Mutating a helical minibinder against a YCII-related protein

The target is a YCII-related domain-containing protein, or one domain of it: MTQYLMSVLNDADTRATEAEAAAIDVFNAKMRADGHWVFAGGLAAPGSATVVDARDGQPVFTDGPYLESKEHIVGFWIVEAAHLDEALRLAAAGSKACNRRVELRPFLGA

The starting binder has 82 residues: DDLEELEEAIEEAFDNFYEAMELAISNILDDAEAEEEEEGEELTEEEAEERRERVVEVLVIAINIVFDYFMNRLLEILEEFQ

The predicted pose of the binder on its target:
Amino acid sequence: MTQYLMSVLNDADTRATEAEAAAIDVFNAKMRADGHWVFAGGLAAPGSATVVDARDGQPVFTDGPYLESKEHIVGFWIVEAAHLDEALRLAAAGSKACNRRVELRPFLGA
Amino acid sequence: DDLEELEEAIEEAFDNFYEAMELAISNILDDAEAEEEEEGEELTEEEAEERRERVVEVLVIAINIVFDYFMNRLLEILEEFQ
Repeated sequence: MTQYLMSVLNDADTRATEAEAAAIDVFNAKMRADGHWVFAGGLAAPGSATVVDARDGQPVFTDGPYLESKEHIVGFWIVEAAHLDEALRLAAAGSKACNRRVELRPFLGA
Repeated sequence: DDLEELEEAIEEAFDNFYEAMELAISNILDDAEAEEEEEGEELTEEEAEERRERVVEVLVIAINIVFDYFMNRLLEILEEFQ
């Protein structure tokens, strides 16, 4: 089993509709039942982000997201799948459930 | 007036319910079709029955989830009307 990050992009307004919320819960329940579930969560708006850089010893805190852009992630799933084709199918189902684009990226060394 | 607002809120709740149910069911069925194409091989009769059973199980879960959203919304509407 390989782990994948499914990052949800902000293609719609900031909040899921009631229909989308229900469909996401259904998708999550199916992921658990099928043994693909690792973790998932929604993220606060980019204005809540803080960039922390302590590479030079003194921490520097910068408010806002790393990249100022209209595109950002609003949530994610971490899933397990036997192979890429299965992970792509899961990402497609997740994309339909949340009505947003989903970026699928495998974890290193998983 | 107030009754008209109540009626409109209830109608919207029903509209959301139909949309949520349609979205959830279509997603489950689309995913099942995609899974079948992923395998690429013809299923035995036993394998086909097992897959049907899993699809039905997930559909039941989906119906319960969507219905819970709907009932909670109706209760909220009635609480606000009081």

The site lies on the target's helices. One stretch runs from Glu18 to Asp34 and includes Ala19, Ala22, Ala23, Asp25, Val26 and Lys30; another contributes Arg89, Ala93, Lys96 and Ala97. The binder meets them with its helices 1 and 2. Every structure and outcome here is computed, and no binding has been measured. Each variant is made from the best design so far and compared with it.

1. What does A13L do on binder helix 1, where Ala13 has no lasting contact with the target? It brings a predicted loss and is dropped. The variant cannot be placed reliably on the target. Contacts do not explain this, though a bulkier side chain might disturb the binder's own packing.

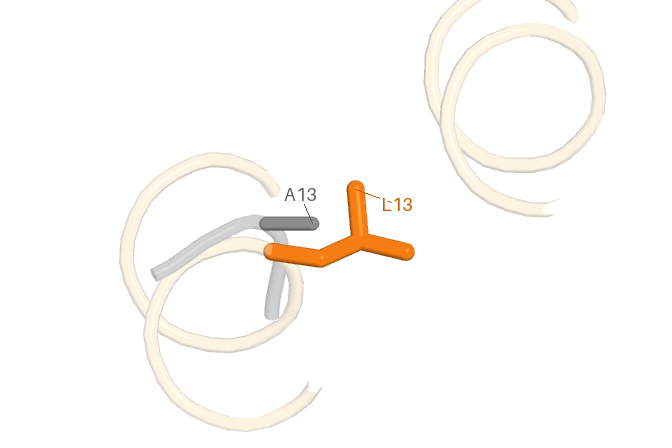
A13L, with no target residue near enough to draw; close-ups show the old side chain in gray, the new one in orange and target residues in blue. Dashes in these pictures mark polar contacts in a single prediction; only those that persist from model to model count as bonds in the text.

2. On helix 1, Asn27 rests against target Ala93 and hydrogen-bonds to its backbone, while Ala34 touches target Arg89. What follows from N27G with A34S? A predicted loss follows, with an uncertain binding position, and neither mutation is kept. Glycine removes the side chain that meets Ala93, and both new residues favor a helix less than the old ones, so either could contribute.

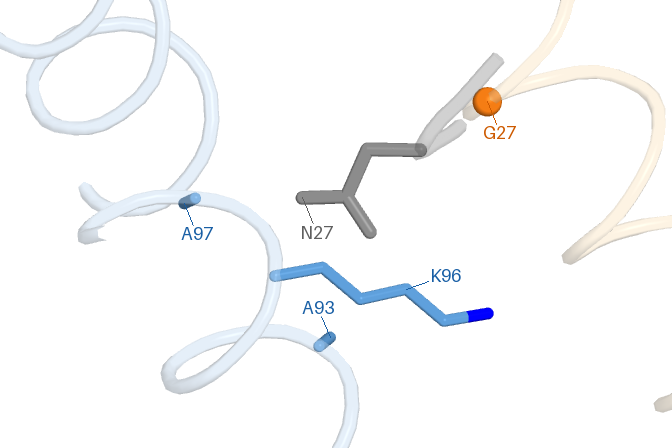
N27G beside target Ala93, Lys96 and Ala97.

3. Asp31 on helix 1 forms salt bridges with target Lys30 and Arg89 and lies against the latter. How does D31E fare? The prediction is a loss, so Asp31 stays. No dependable complex emerges. Since the charge is unchanged, the extra methylene may put the carboxylate in a poorer position between these basic residues.

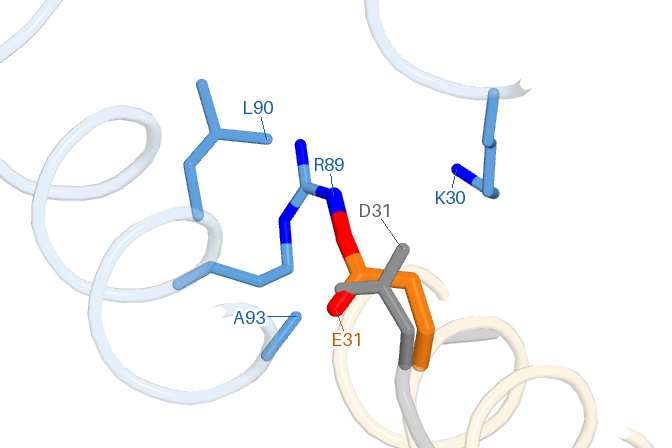
D31E among target Lys30, Arg89, Leu90 and Ala93.

4. What happens when D31E, at that same salt-bridging position, comes with Y69L? Tyr69 on helix 2 covers target Ala21, Ala22 and Asp25 and hydrogen-bonds to Asp25. The pair gives a predicted loss and is discarded, its placement again unresolved. Leucine lacks the broad ring and the hydroxyl, but D31E alone already gives a loss, so little can be concluded about Y69L.

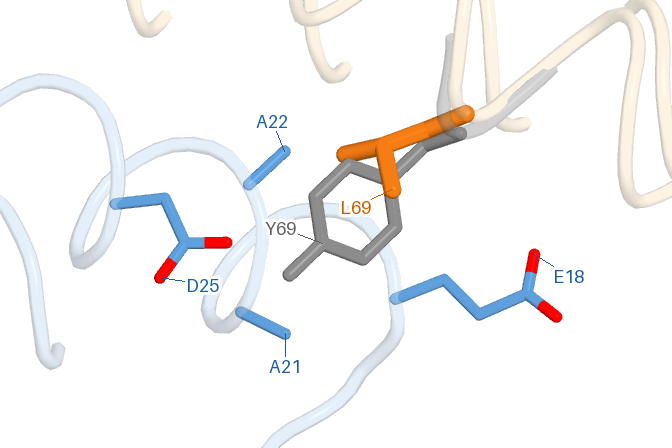
Y69L near target Glu18, Ala21, Ala22 and Asp25, with the variant laid onto the earlier design's pose.

5. Leu23 touches target Ala23, and Glu35 leans on target Arg89. What comes of L23I and E35Y, both on helix 1? The result is a predicted gain, and both carry forward. Ile23 and Tyr35 keep the same partners, while binder Glu38 loses its contact with target His83 and its backbone hydrogen bond to target Glu86. It also no longer sits close to Glu86's negative charge. Less repulsion, or a better fit of the new side chains, may help; neither mutation can be credited alone.

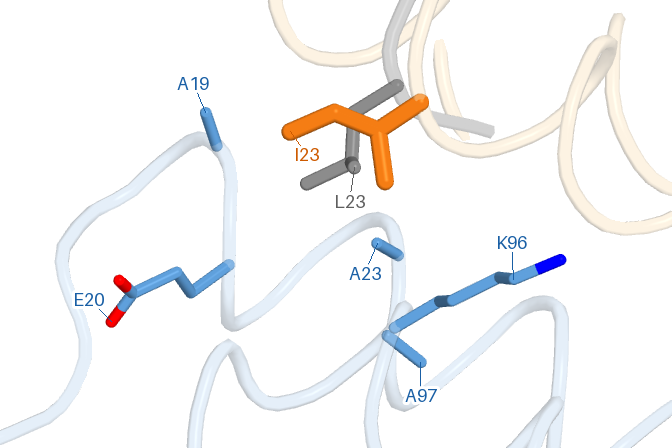
L23I with target Ala19, Glu20, Ala23, Lys96 and Ala97.

6. How does helix 1 respond to A20H with I28E, where Ala20 sits against target Ala19 and Ile28 now only grazes target Val26 and Lys30? There is a large predicted loss, and both are rejected. The binder has no trustworthy position on the target. Histidine may crowd a close approach between helices, or glutamate may put charge in a spot suited to a nonpolar side chain.

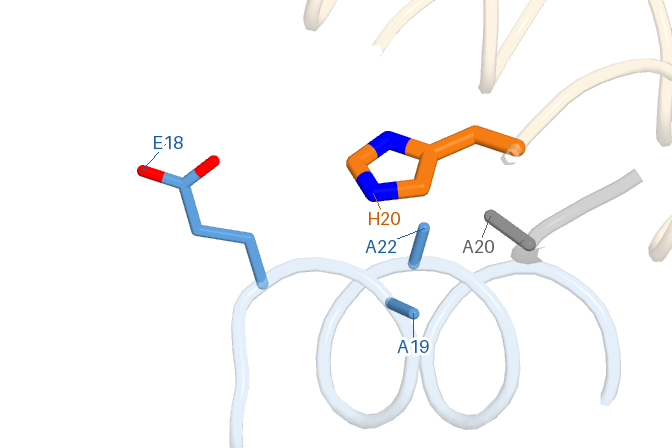
A20H facing target Glu18, Ala19 and Ala22.

7. Ala24 on helix 1 lies against target Val26. What is the effect of A24S? This single mutation yields a predicted gain and joins the best design so far. Ser24 still touches Val26, with no new hydrogen bond to the target. Serine is presumably small enough for the space, but the contacts do not reveal why it improves on alanine.

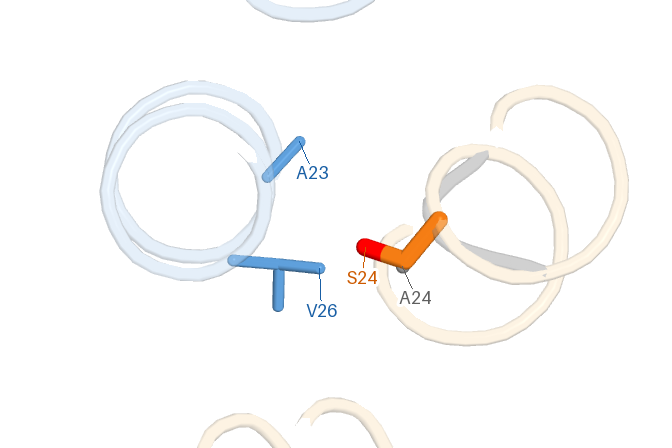
A24S next to target Ala23 and Val26.

8. On helix 2, Val58 touches target Lys30, and Arg73 lies along target Glu18 and forms a salt bridge with it. Where do V58D and R73K lead? They lead to a predicted gain, and both are retained. Asp58 adds a salt bridge to Lys30, despite the like charge of target Asp34 nearby, and Lys73 keeps the bridge to Glu18. Pairing Lys30 with an acid is a plausible cause, though it is not isolated.

Helix 1's contacts shift too. Binder Ile23 and Ser26 reach target Lys96, and Asp31 settles against Lys30 while giving up its bridge to Arg89. Binder Tyr35 leaves Arg89, and Asn16 loses its hydrogen bond to Glu18.

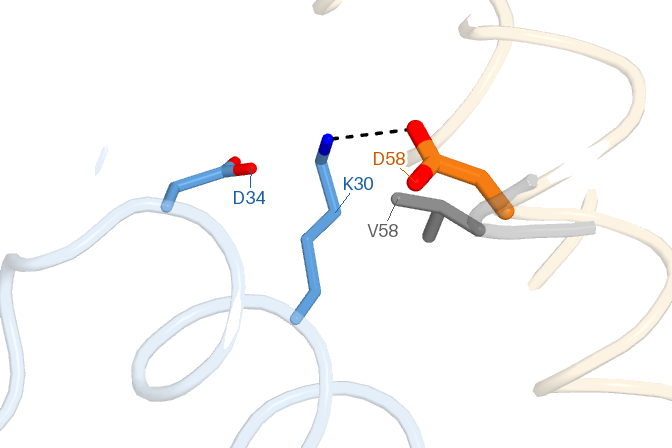
V58D beside target Lys30 and Asp34.

9. Ile23 now touches target Ala23 and Lys96, and Ser26 hydrogen-bonds to that lysine. What do I23V and S26D do to this part of helix 1? Together they produce a predicted gain and are carried forward. The smaller Val23 keeps its partners, and Asp26 replaces the hydrogen bond with a salt bridge, joining binder Asp30 at Lys96. Charge pairing is the likelier explanation, although valine may share the credit.

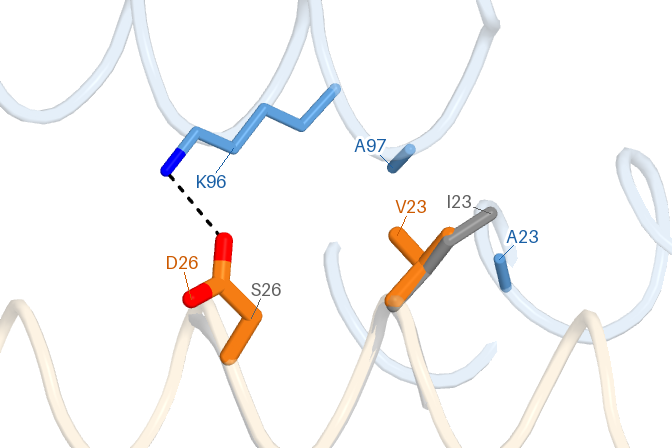
I23V and S26D with target Ala23, Lys96 and Ala97.

10. On helix 2, Tyr69 still covers target Ala21, Ala22 and Asp25, hydrogen-bonding to the last, while Lys73 now just brushes target Glu18. What about Y69F with K73M? Predicted binding is essentially unchanged, and the pair is not adopted. Phe69 keeps the ring contacts without the hydrogen bond, Met73 rests on Glu18, and binder Asn16 gains a hydrogen bond to the backbone of target Ala19. The tyrosine hydroxyl seems dispensable, unless these new contacts offset its removal.

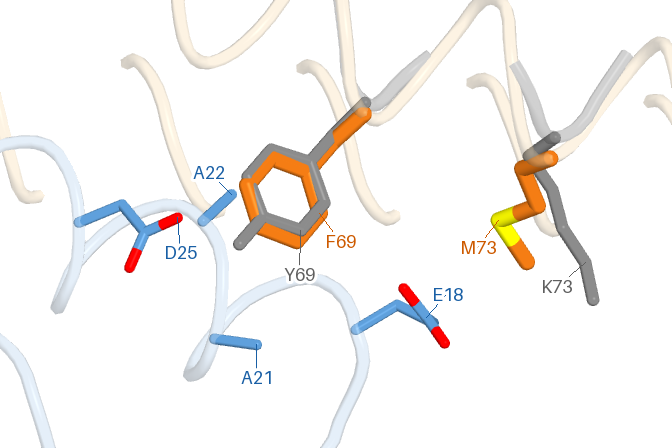
Y69F and K73M along target Glu18, Ala21, Ala22 and Asp25.

11. Ala20 on helix 1 meets target Ala19, and Ala62 on helix 2 meets target Val26. How do A20M and A62E turn out? The predicted loss is large, so both alanines remain. No convincing bound arrangement is found. Both mutations add bulk where the surfaces probably approach closely, and glutamate also brings charge to a nonpolar valine. Their effects cannot be separated.

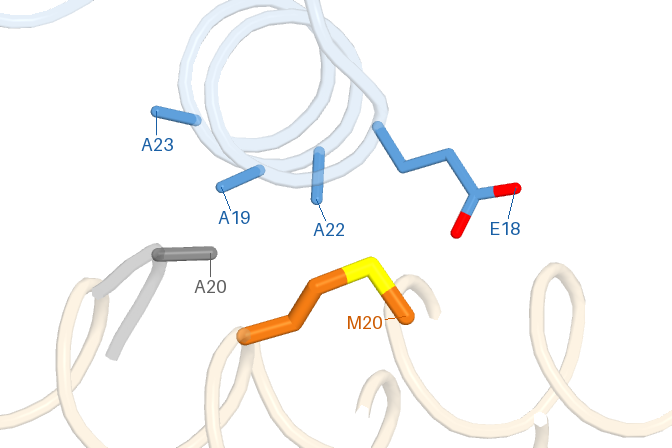
A20M opposite target Glu18, Ala19, Ala22 and Ala23.

12. Glu38 on helix 1 lies against target Arg89 and forms a salt bridge with it. What does E38A change? It makes little difference to predicted binding, and Glu38 is left in place. Ala38 has no persistent target contact. The bridge therefore seems to add little, perhaps because it sits at the edge of the site, where water competes for both charges.

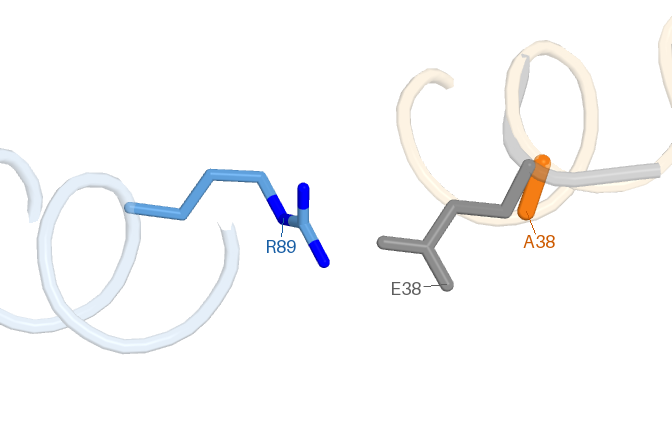
E38A near target Arg89.

13. What results from V23F with A62M, given that Val23 on helix 1 touches target Ala23 and Lys96, and Ala62 on helix 2 touches target Val26? A large predicted loss results, and neither is kept. Phe23 still meets Ala23 but no longer Lys96, while Met62 stays on Val26. Both are nonpolar, so size or shape is the likelier problem: either might hold the helices away from the target.

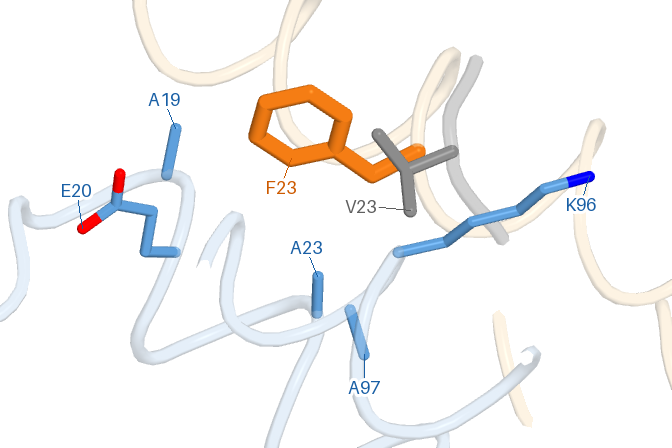
V23F among target Ala19, Glu20, Ala23, Lys96 and Ala97.

14. Ser24 on helix 1 and Ala62 on helix 2 both contact target Val26. How does the design respond to S24D with A62R? It suffers a large predicted loss, and the variant is set aside. Its position on the target is in doubt. Charged groups around a nonpolar side chain are probably costly to strip of water, and arginine needs far more room than alanine. Either mutation could be responsible.

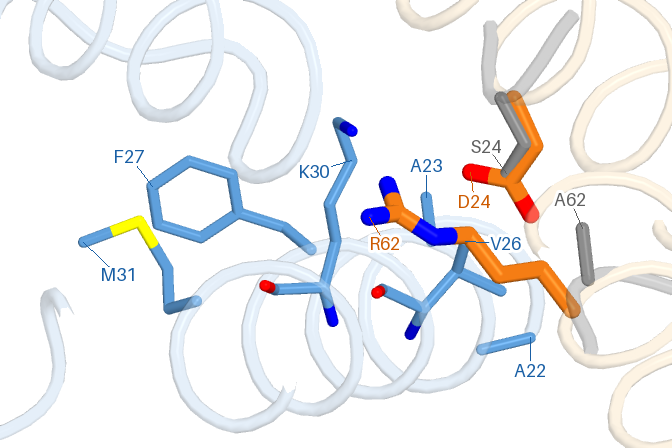
S24D and A62R around target Ala22, Ala23, Val26, Phe27, Lys30 and Met31, with the variant laid onto the earlier design's pose.

15. On helix 1, Ser24 touches target Val26, and Asn27 lies against target Ala93 and Lys96, hydrogen-bonding to the Ala93 backbone. What do S24V and N27I bring? The prediction stays about level, so the best design so far stands. Val24 additionally reaches target Ala23, and Ile27 trades the hydrogen bond for contact with target Ala97. Binder Asp26 gains packing against Lys96, while Asn16 loses touch with target Ala19. The added nonpolar contact may balance what is given up.

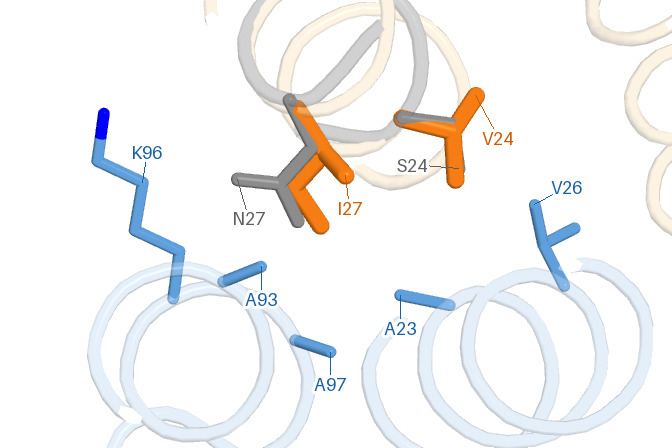
N27I and S24V with target Ala23, Val26, Ala93, Lys96 and Ala97.

16. Ile65 on helix 2 rests across target Asp25 and Val26. What is the outcome of I65H? It causes a large predicted loss, and Ile65 stays. His65 hydrogen-bonds to Asp25 and touches target Ala29, but it leaves Val26, and binder Tyr69 loses its own hydrogen bond to Asp25. Since Y69F with K73M lacks that bond at little cost, the missing nonpolar contact with Val26 is the more likely cause.

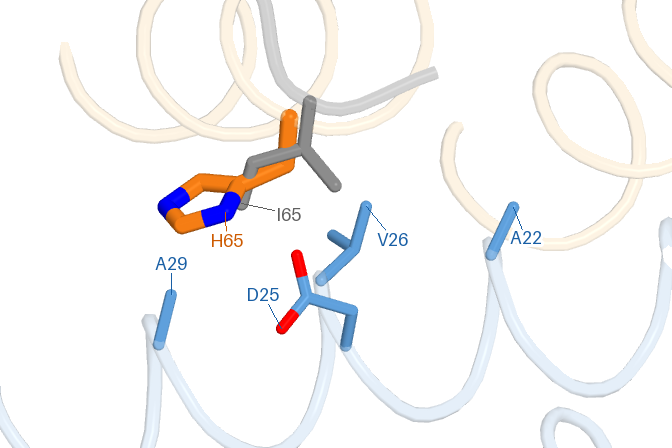
I65H beside target Ala22, Asp25, Val26 and Ala29.

The best design overall is variant 9, which differs from the start by L23V, A24S, S26D, E35Y, V58D and R73K. It shows a large predicted gain over the start, and its interface is modelled with confidence: DDLEELEEAIEEAFDNFYEAMEVSIDNILDDAEAYEEEEGEELTEEEAEERRERVVEDLVIAINIVFDYFMNKLLEILEEFQ

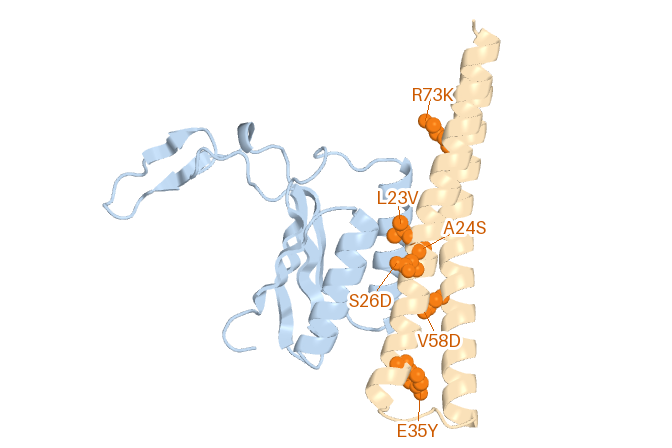
The whole final complex, with the target in pale blue, the binder in pale orange and the side chains that differ from the start as orange spheres.

The predictions favor a close, uncharged fit around target Val26, supplied by binder Ser24, Ala62 and Ile65. Position 65 appears to need a nonpolar side chain that reaches the valine. Alanine is favored at binder positions 20 and 62: every enlargement comes with a large predicted loss, though always alongside another mutation. Binder position 23 suits a compact aliphatic residue against target Ala23 and Lys96. An aromatic ring at binder position 69 covers target Ala21, Ala22 and Asp25, and either asparagine or isoleucine at position 27 can meet target Ala93.

Around this center, the predictions favor acids facing the target's lysines: binder Asp26 and Asp30 for Lys96, and Asp31 and Asp58 for Lys30. Length seems to matter at position 31, where aspartate is preferred to glutamate, while binder Glu38's bridge to target Arg89 appears optional. The computed results argue against bulk at the close alanine contacts, charge beside Val26, leucine at binder position 13, and giving up contact with Val26 for a hydrogen bond.